Side-chain swaps in a nanobody directed at a putative Corynebacterium oxidoreductase

The site addressed here, on a putative oxidoreductase from Corynebacterium, mixes acidic side chains and exposed backbone with a patch of apolar residues. A binder has to cover the apolar surface closely without leaving the neighbouring charges and backbone groups stripped of water and unpaired. All structures and outcomes described here were computed, and none was measured in an experiment.

Target sequence, which may be one domain of the protein: MKSKNCFRPFRNLFVRRILLAMTDPTPTSCQQAAFRDIFRGHPAGVALITATVDGEPAGITVSSVASLSLDPLSISFSLMKRTGSAERILRSRSQLVHFLSDAQSSIARSFAQSSADRFSESQGWQLAETGEPLLADARAVLRVHILDAARAGESTLIAAEVTDVLKAPDPAHPEDDIPALIFKDRRYFSSAQLKSD

Starting nanobody (VHH) sequence: EVQLVESGGGLVQAGGSLRLSCAASGRTRFILSVGWFRQAPGKERTFVARIPLYSSATYYADSVKGRFTISRDNAKNTVYLQMNSLKPEDTAIYYCAAKSLVKSVKEFAYWGQGTQVTVSS

This is the structural model for those sequences.
């Protein structure tokens, strides 16, 4: 008999009416906590998005990349901010989307938060033909350009058209597929331990 | 490591022209941007022009806009500074500098030895 509900019980009608009129952050805060708990447990593939604007490189780790459409060939992803690296990515002409391997958790952490260890020699960077920082050892790499963007609070949802496939799994040799980096419960995991049906 | 070598400096009369070259060698595939800087006698090194290597954009100091043109030849790993309508105030040592992805993304990490430009009145 321990049903956890993020909805607070009603108090008397007068007190509840006053709380609603003054801004009612308690139900919203409870819903925000439940929302965070849901997504904390939701496993997601990890990607690293890179760009270069005016000779300035930028990179951001995301777990929000999804296939969007085959026509135009497109993906979606979201950025939590519009400043710093996110601002550079949003105004760049093109971006690389790296689908990270299970061996790349260290670099995923470096680009998930502010760090002095971005774009260090030990991280194995190259430059793509169009100037974006490239991790050739990722599982897959797409070049994209932003089609449209929608704001939600400080976050931005992006639709981007795929303009090139720099690296993809080889369908003739699926035994050579590189295990993916997965994010769940604030931790990184390898897809190599997944059981298939 | 990147090595940068400037050439094309010399003595020229006011109103004349010179073309400086900056040849890059070594790990040049990591270069994001190349710039020209100059240092007059007794003065600080100042910015002249910059070209990002993966963009059509170019950037100039106000004092040289309309007179100087930065350009590149990627096949030769060379950046040029065409200097026209030269003035005695342009007299300086001119340095080529490169910003690299893996050395320091915030600052120009590689510098040439410089080439002297002298503009006589």
């Amino acid at each position: 008999m321990k049903s956890k509900n993020c909805f607070r019980p009603f108090r008397n009608l007068f007190v509840r009416r006053i709380l609603l009129a003054m801004t009612d952050p308690t139900p919203t805060s409870c819903q925000q906590a439940a929302f965070r708990d849901i997504f904390r447990g939701h496993p997601a593939g990890v990607a690293l998005i890179t760009a270069t604007v005016d000779g300035e490189p930028a990179g951001i780790t995301v777990s929000s990349v999804a296939s969007l459409s085959l026509d135009p060939l497109s993906i979606s992803f979201s950025l939590m901010k519009r400043t710093g690296s996110a601002e550079r990515i949003l105004r760049s002409r093109s971006q690389l989307v790296h689908f990270l391997s299970d061996a790349q958790s260290s670099i995923a952490r470096s680009f998930a938060q502010s760090s002095a260890d971005r774009f260090s020699e030990s991280q194995g960077w190259q430059l793509a033909e169009t100037g974006e920082p490239l991790l050739a050892d990722a599982r897959a790499v797409l070049r994209v350009h932003i089609l449209d963007a929608a704001r939600a609070g400080e976050s931005t949802l992006i639709a981007a058209e795929v303009t090139d496939v720099l690296k993809a799994p080889d369908p003739a040799h699926p035994e050579d597929d590189i295990p993916a980096l997965i994010f769940k419960d604030r931790r990184y995991f390898s897809s190599a331990q997944l059981k298939s049906d | 490591e990147v090595q940068l070598v400037e050439s094309g400096g010399g003595l020229v009369q006011a109103g004349g022209s010179l073309r400086l070259s900056c040849a890059a060698s070594g790990r040049t595939r990591f270069i994001l941007s190349v710039g020209w800087f100059r240092q007059a006698p007794g003065k600080e090194r100042t910015f002249v022009a910059r070209i990002p290597l993966y963009s059509s954009a170019t950037y100039y100091a106000d004092s040289v806009k309309g007179r100087f043109t930065i350009s590149r030849d990627n096949a030769k790993n060379t950046v040029y500074l065409q200097m026209n309508s030269l003035k005695p105030e342009d007299t300086a040592i001119y340095y080529c500098a490169a910003k690299s992805l893996v050395k320091s993304v915030k600052e120009f990490a590689y510098w040439g030895q410089g080439t002297q430009v002298t503009v006589s009145s």

Residues are numbered sequentially along each chain, not by an antibody scheme. In the starting model, the nanobody's Leu32 (CDR1), Tyr54 (CDR2), Leu101 and Val105 (both CDR3) covered a surface that included the target's Pro57, Phe119 and Leu127. The nanobody's Arg27 and Lys99 formed salt bridges with the target's Glu121 and Glu56, respectively. Each variant was made from, and compared with, the best design up to that point, called the parent.

(1) With tyrosine in place of Lys106, in CDR3, predicted binding was reduced. The lysine had made no steady contact with the target, yet the variant could not be placed on the site with confidence. No lost contact accounted for the result, and the starting design remained the parent.

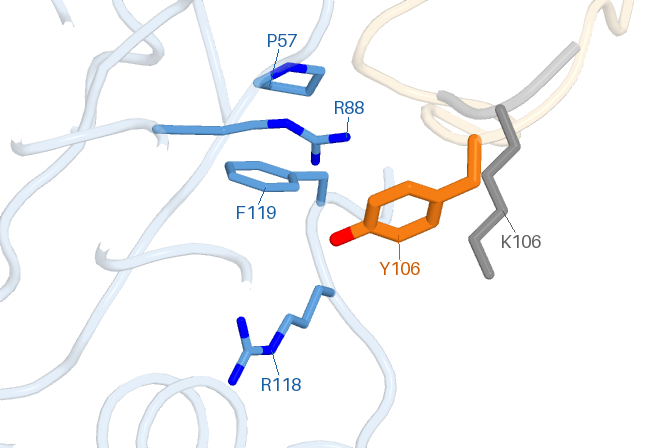
Tyrosine in place of Lys106 near the target's Pro57, Arg88, Arg118 and Phe119, with the old side chain in gray, the new one in orange and target residues in blue. Dashes in these pictures mark polar contacts in a single prediction; the discussion ignores those that don't recur across predictions.

(2) Asparagine in place of Arg27, in CDR1, together with tryptophan in place of Leu101, in CDR3, came out behind in the prediction. Arg27 had paired with the target's Glu121, while Leu101 had nestled among the target's Pro57, Phe119, Trp125, Leu127 and Pro133. The variant gave no reliable binding geometry. A short, neutral asparagine cannot form a salt bridge, and tryptophan may have been too bulky for the leucine's space, but the two effects could not be separated. Neither swap was kept.

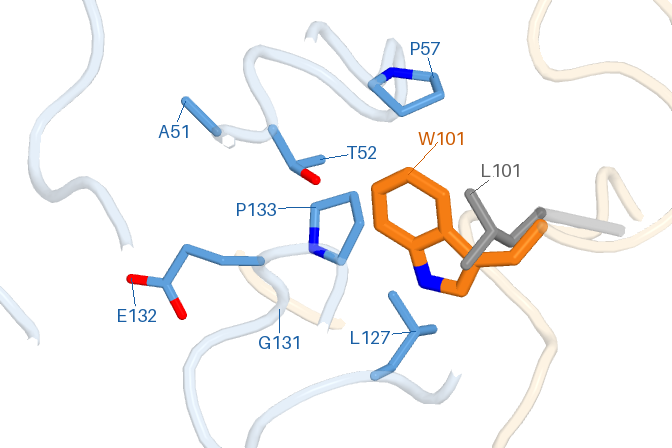
Tryptophan in place of Leu101, with the variant laid onto the parent's pose, near the target's Thr52, Pro57, Leu127 and Pro133.

(3) Isoleucine in place of Tyr54, in CDR2, gave a predicted loss. The tyrosine had lain against the target's Leu127, Glu129, Thr130 and Gly131, and the model of the new complex was too uncertain to assign contacts. A broad ring with a polar tip probably suited this partly polar stretch better than a shorter, branched side chain. Tyrosine was retained.

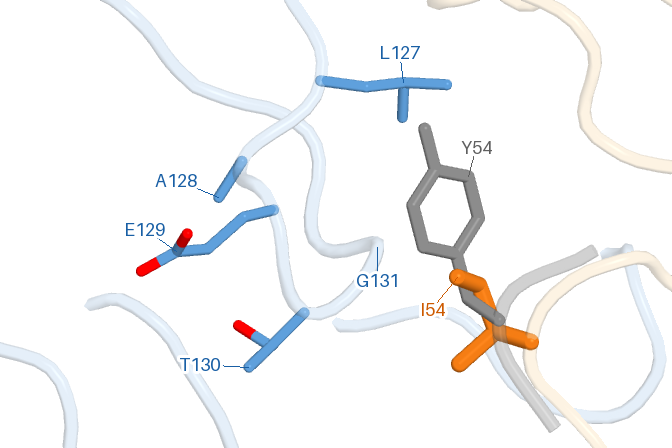
Isoleucine in place of Tyr54, beside the target's Leu127 to Gly131.

(4) Tryptophan in place of Tyr59, also in CDR2, was predicted to diminish binding. The tyrosine had formed a hydrogen bond with the target's Asp54, whereas the variant had no well-defined position on the target. Tryptophan can also donate a hydrogen bond, but from a different point on a larger ring, which may have put the aspartate out of reach. The parent stood.

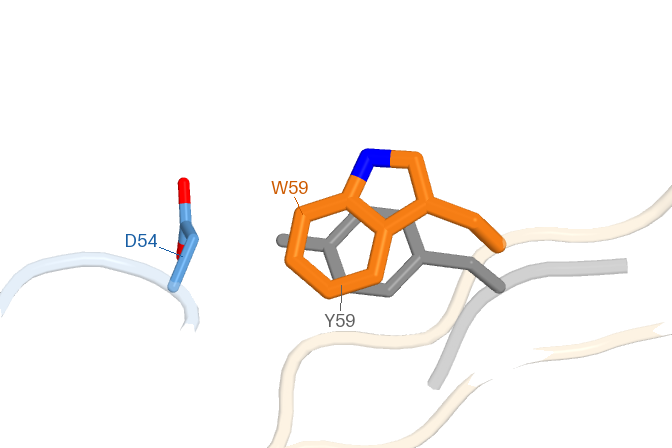
Tryptophan in place of Tyr59, with the target's Asp54.

(5) The variant with isoleucine in place of Val105, in CDR3, fell behind the parent in the prediction. Valine had rested on the target's Pro57 and Phe119, and no dependable arrangement emerged with isoleucine. Because the swap added only one carbon and kept the apolar character, the result suggested little room for a longer side chain. It was not carried forward.

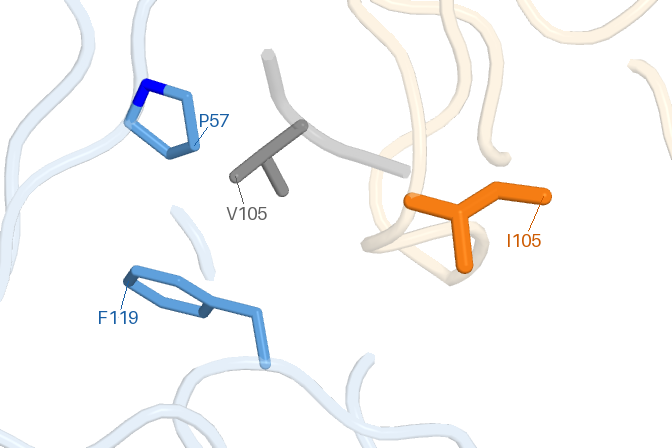
Isoleucine in place of Val105, with the variant laid onto the parent's pose, beside the target's Pro57 and Phe119.

(6) With glutamate in place of Ser55, in CDR2, predicted binding was improved. The serine had lacked any persistent contact. The glutamate lay against the target's Val53 and Asp54 and hydrogen-bonded to the backbone of the target's Asp54 and Gly55. This brought a negative charge close to that of the aspartate, but the added reach and backbone bonding apparently outweighed the repulsion. This variant became the parent.

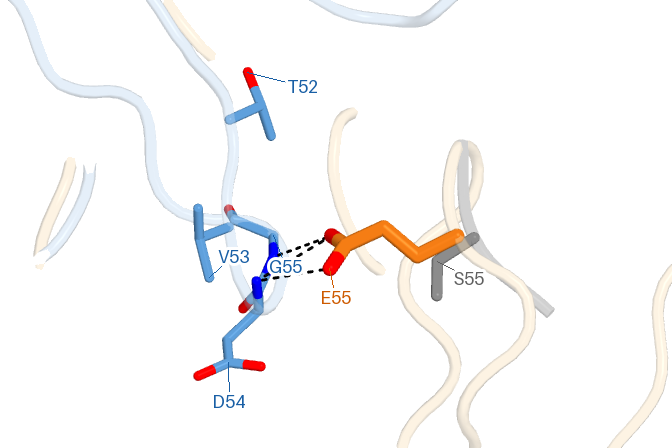
Glutamate in place of Ser55, with the target's Thr52, Val53, Asp54 and Gly55.

(7) Tyrosine in place of Lys106, now on the Glu55 parent, left predicted binding essentially unchanged. Lysine and tyrosine alike only grazed the target's Glu56. Elsewhere, the nanobody's Leu32 picked up contact with that glutamate and its Ser33 with the target's Gly55, to no evident benefit. The ring seemed to have found little surface to cover, and the swap was not adopted.

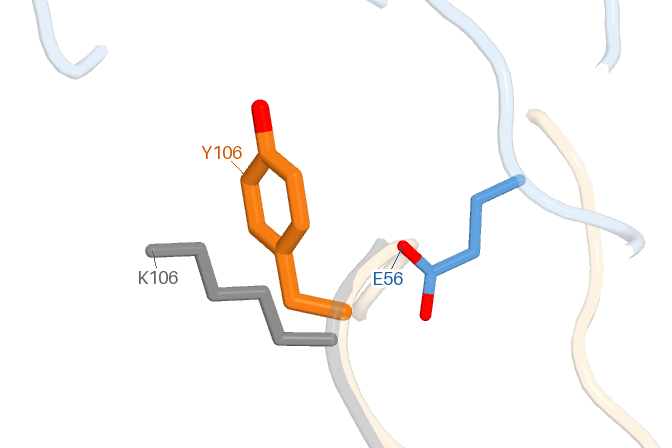
Tyrosine in place of Lys106, next to the target's Glu56.

(8) Serine in place of Ala57, in CDR2, made no appreciable difference to predicted binding. Neither side chain held a steady contact, so the new hydroxyl presumably had no partner on the target. The nanobody's Leu32 lost touch with the target's Gly55 without a noticeable cost. Alanine stayed.

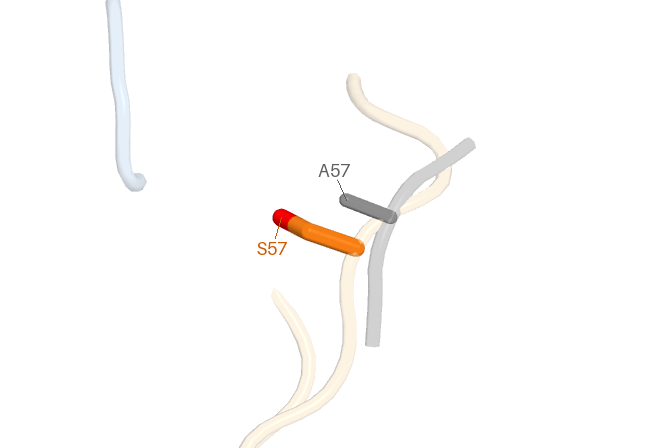
Serine in place of Ala57, with no target residue close enough to be drawn.

(9) Tyrosine in place of Leu101 produced a large predicted loss. In the parent, this CDR3 leucine sat among the target's Pro57, Phe119, Leu127 and Pro133, but the variant could not be positioned reliably. A rigid ring ending in a hydroxyl was probably a poor fit for this apolar hollow. The result was consistent with that of the tryptophan-bearing variant 2 and, coming from a single swap, pointed directly to this position. Leucine was kept.

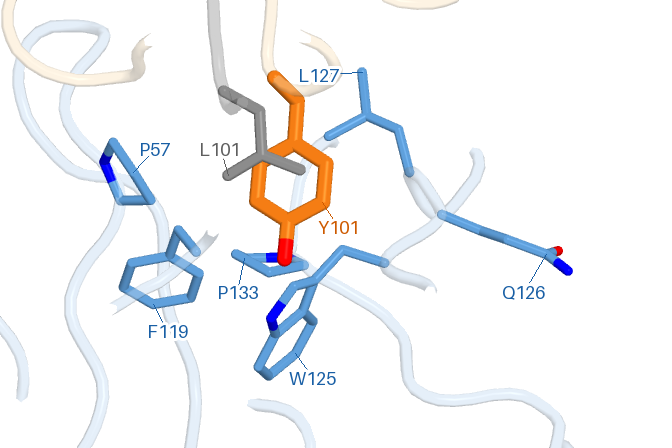
Tyrosine in place of Leu101, among the target's Pro57, Phe119, Trp125, Leu127 and Pro133.

(10) Glutamine in place of Leu32, in CDR1, combined with asparagine in place of Glu55, in CDR2, came out far behind in the prediction. Leu32 had covered the target's Gly55, Pro57 and Leu127, and Glu55 had bonded to the target's backbone at Asp54 and Gly55. The variant's placement was uncertain. Glutamine would bring a polar amide onto an apolar surface, and asparagine might fall short of the backbone, although the share of each was unknown. Both swaps were discarded.

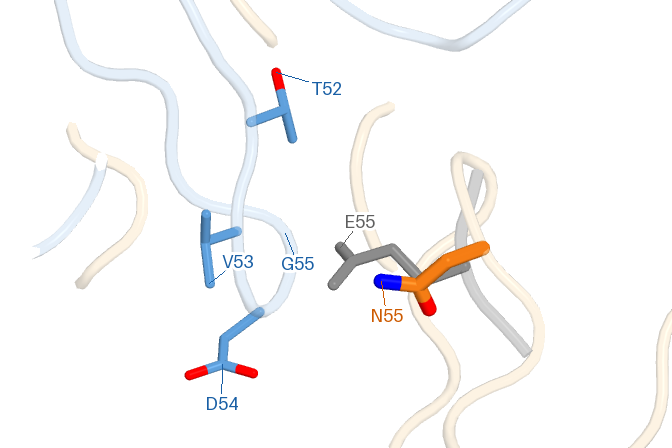
Asparagine in place of Glu55, with the variant laid onto the parent's pose, near the target's Thr52 to Gly55.

(11) Leucine in place of Val102, in CDR3, was predicted to boost binding. Both residues leaned on the target's Glu121, so no new partner explained the gain. The longer leucine may simply have covered the hydrocarbon portion of that glutamate more fully. The swap was carried forward alongside Glu55.

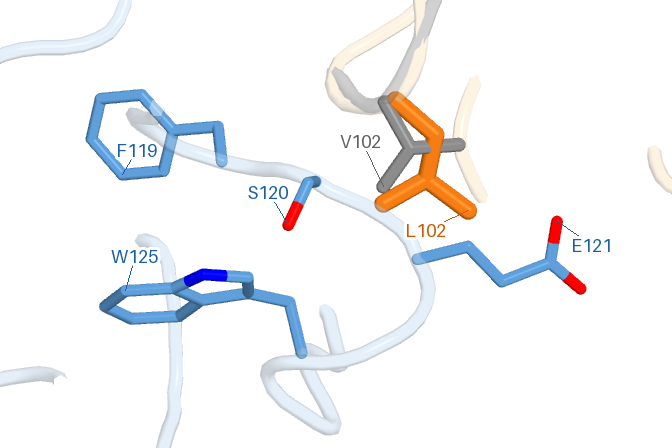
Leucine in place of Val102, near the target's Phe119, Ser120, Glu121 and Trp125.

(12) Glycine in place of Ser56, in CDR2, gave a predicted gain. The serine had no lasting contact and the glycine merely brushed the target's Asp54, but the neighbouring Glu55 of the nanobody rearranged. It exchanged its earlier hydrogen bond to the Asp54 backbone for one between the two main chains, touched the target's Ser92 and bonded to the backbone of the target's Arg93. Its charge also no longer lay close to the aspartate's, while the nanobody's Arg50 gave up a bond to the Asp54 backbone. Glycine permits backbone angles that other residues disfavor, which plausibly let the loop settle in this way. The variant became the parent.

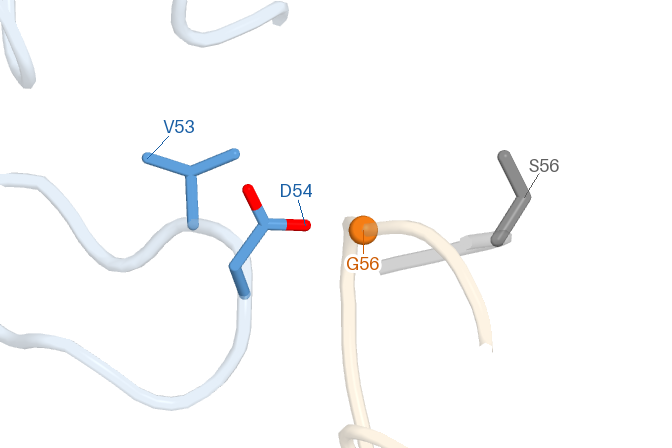
Glycine in place of Ser56, with the old binder laid onto the new pose, beside the target's Val53 and Asp54.

(13) Proline in place of Val105 and tyrosine in place of Lys106, made together in CDR3, came out ahead in the prediction. Proline preserved the valine's contact with the target's Pro57. Whereas the lysine had been unengaged, the tyrosine lay against the target's Glu56, Pro57 and Arg88 and hydrogen-bonded to the Pro57 backbone. The same tyrosine had not helped in variants 1 and 7, so the compact, rigid proline or the intervening swaps may have positioned it. Proline was not tried alone, and the gain could be assigned only to the pair. Both were kept.

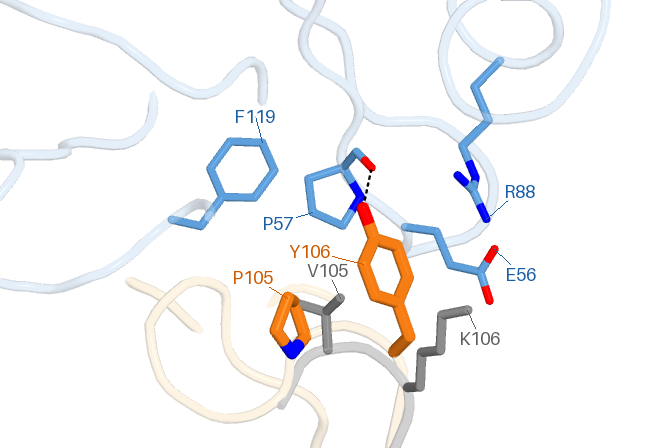
Proline in place of Val105 and tyrosine in place of Lys106, with the target's Glu56, Pro57, Arg88 and Phe119.

(14) With serine in place of Leu32, predicted binding was sharply reduced. Serine still touched the target's Gly55 and formed a hydrogen bond to its backbone, but the leucine's contacts with the target's Pro57 and Leu127 disappeared. In CDR3, Leu102 also lost contact with the target's Trp125, and Tyr106 with the target's Arg88. The new bond evidently did not make up for the uncovered apolar surface, and the parent was retained.

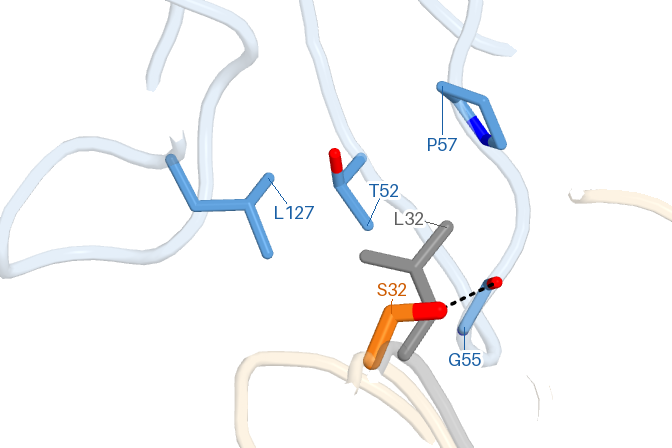
Serine in place of Leu32, near the target's Thr52, Gly55, Pro57 and Leu127.

(15) Alanine in place of Leu32 brought a large predicted loss. Of the leucine's partners on the target, alanine reached only Gly55. The nanobody's Glu55 also parted from the target's Val53, and its Leu102 from the target's Trp125. Since a small apolar residue fared poorly just as a small polar one had, the position appeared to need enough length to reach Pro57 and Leu127. Leucine again stayed.

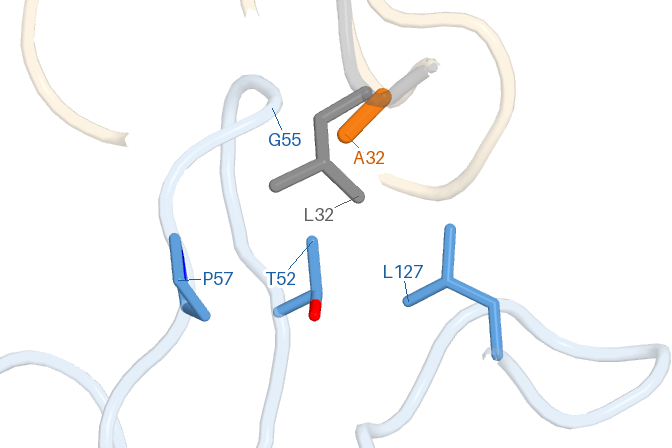
Alanine in place of Leu32, near the target's Thr52, Gly55, Pro57 and Leu127.

(16) Isoleucine in place of Leu32, with aspartate in place of Tyr54, was predicted to diminish binding greatly. Isoleucine kept the leucine's contacts with the target's Gly55, Pro57 and Leu127. The new aspartate left the tyrosine's partners, Leu127, Thr130 and Gly131, to touch the target's Thr52 and bond to the target's backbone at Asp54 and Gly55. The nanobody's Tyr59 gained contact with the target's Asp54, but its Glu55 lost the main-chain bond to that residue and its contacts with the target's Val53 and Ser92. Removal of the ring was the likelier cause, in keeping with variant 3, although isoleucine was not tested alone. Neither swap was adopted.

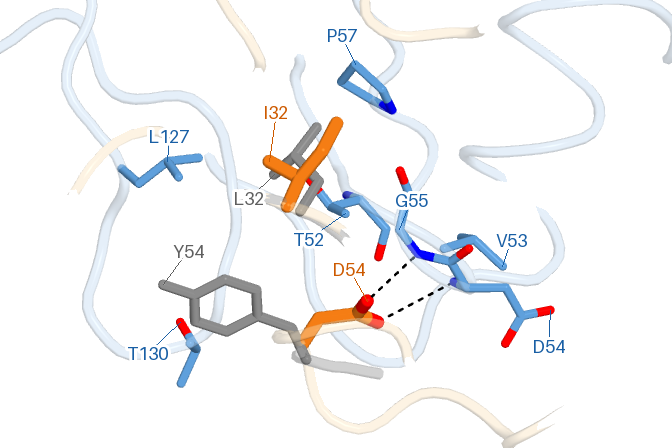
Isoleucine in place of Leu32 and aspartate in place of Tyr54, with the target's Thr52 to Gly55, Pro57, Leu127 and Thr130.

(17) Methionine in place of Glu55 reduced predicted binding. The glutamate had touched the target's Val53, Ser92 and Arg93, with hydrogen bonds to the backbone of the target's Asp54 and Arg93. Methionine kept only a packing contact with Arg93. It has similar length but is a poor hydrogen-bond acceptor, so reach alone seemed insufficient here. Glutamate was retained.

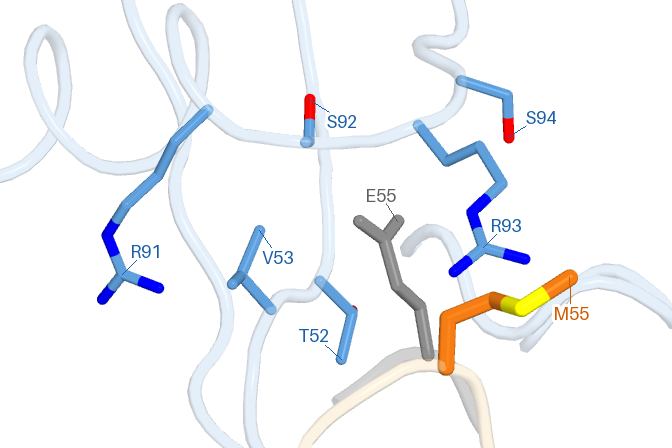
Methionine in place of Glu55, near the target's Thr52, Val53 and Arg91 to Ser94.

The best design overall was variant 13, which carried Glu55, Gly56, Leu102, Pro105 and Tyr106. It came out far ahead of the starting design in the prediction, and its interface was modelled with confidence.

Final nanobody sequence: EVQLVESGGGLVQAGGSLRLSCAASGRTRFILSVGWFRQAPGKERTFVARIPLYEGATYYADSVKGRFTISRDNAKNTVYLQMNSLKPEDTAIYYCAAKSLLKSPYEFAYWGQGTQVTVSS

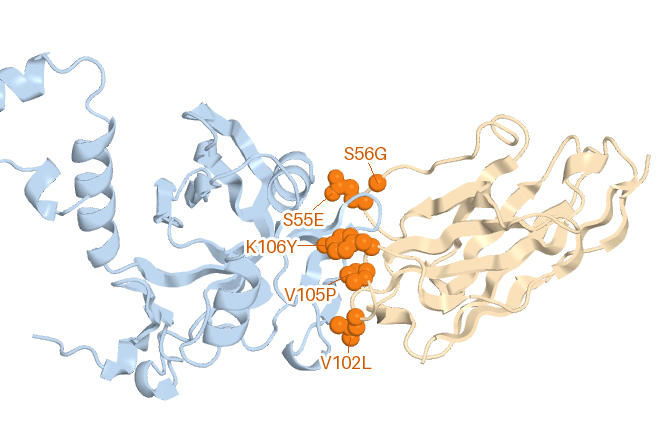
The whole final complex, with the target in pale blue, the nanobody in pale orange and the side chains that differ from the start as orange spheres.

For this target, the predictions favored an apolar centre of closely matched size. The nanobody's Leu32 and Leu101 covered the target's Pro57 and Leu127, with Leu101 also meeting Phe119, Trp125 and Pro133, and Tyr54 extended the cover to the target's Thr130 and Gly131. In CDR3, leucine was preferred to valine at 102, against the target's Glu121 and Trp125, and Pro105 and Tyr106 were favored as a pair around the target's Pro57. At the polar rim, the predictions favored glutamate at nanobody position 55, bonded to the target's backbone, with a flexible glycine beside it. The salt bridges from the nanobody's Arg27 and Lys99 persisted, although neither was tested alone. The predictions argued against small residues at nanobody position 32, aromatic rings at 101, loss of the ring at 54 and methionine at 55, and, on the starting design, against isoleucine at 105 and tryptophan at 59.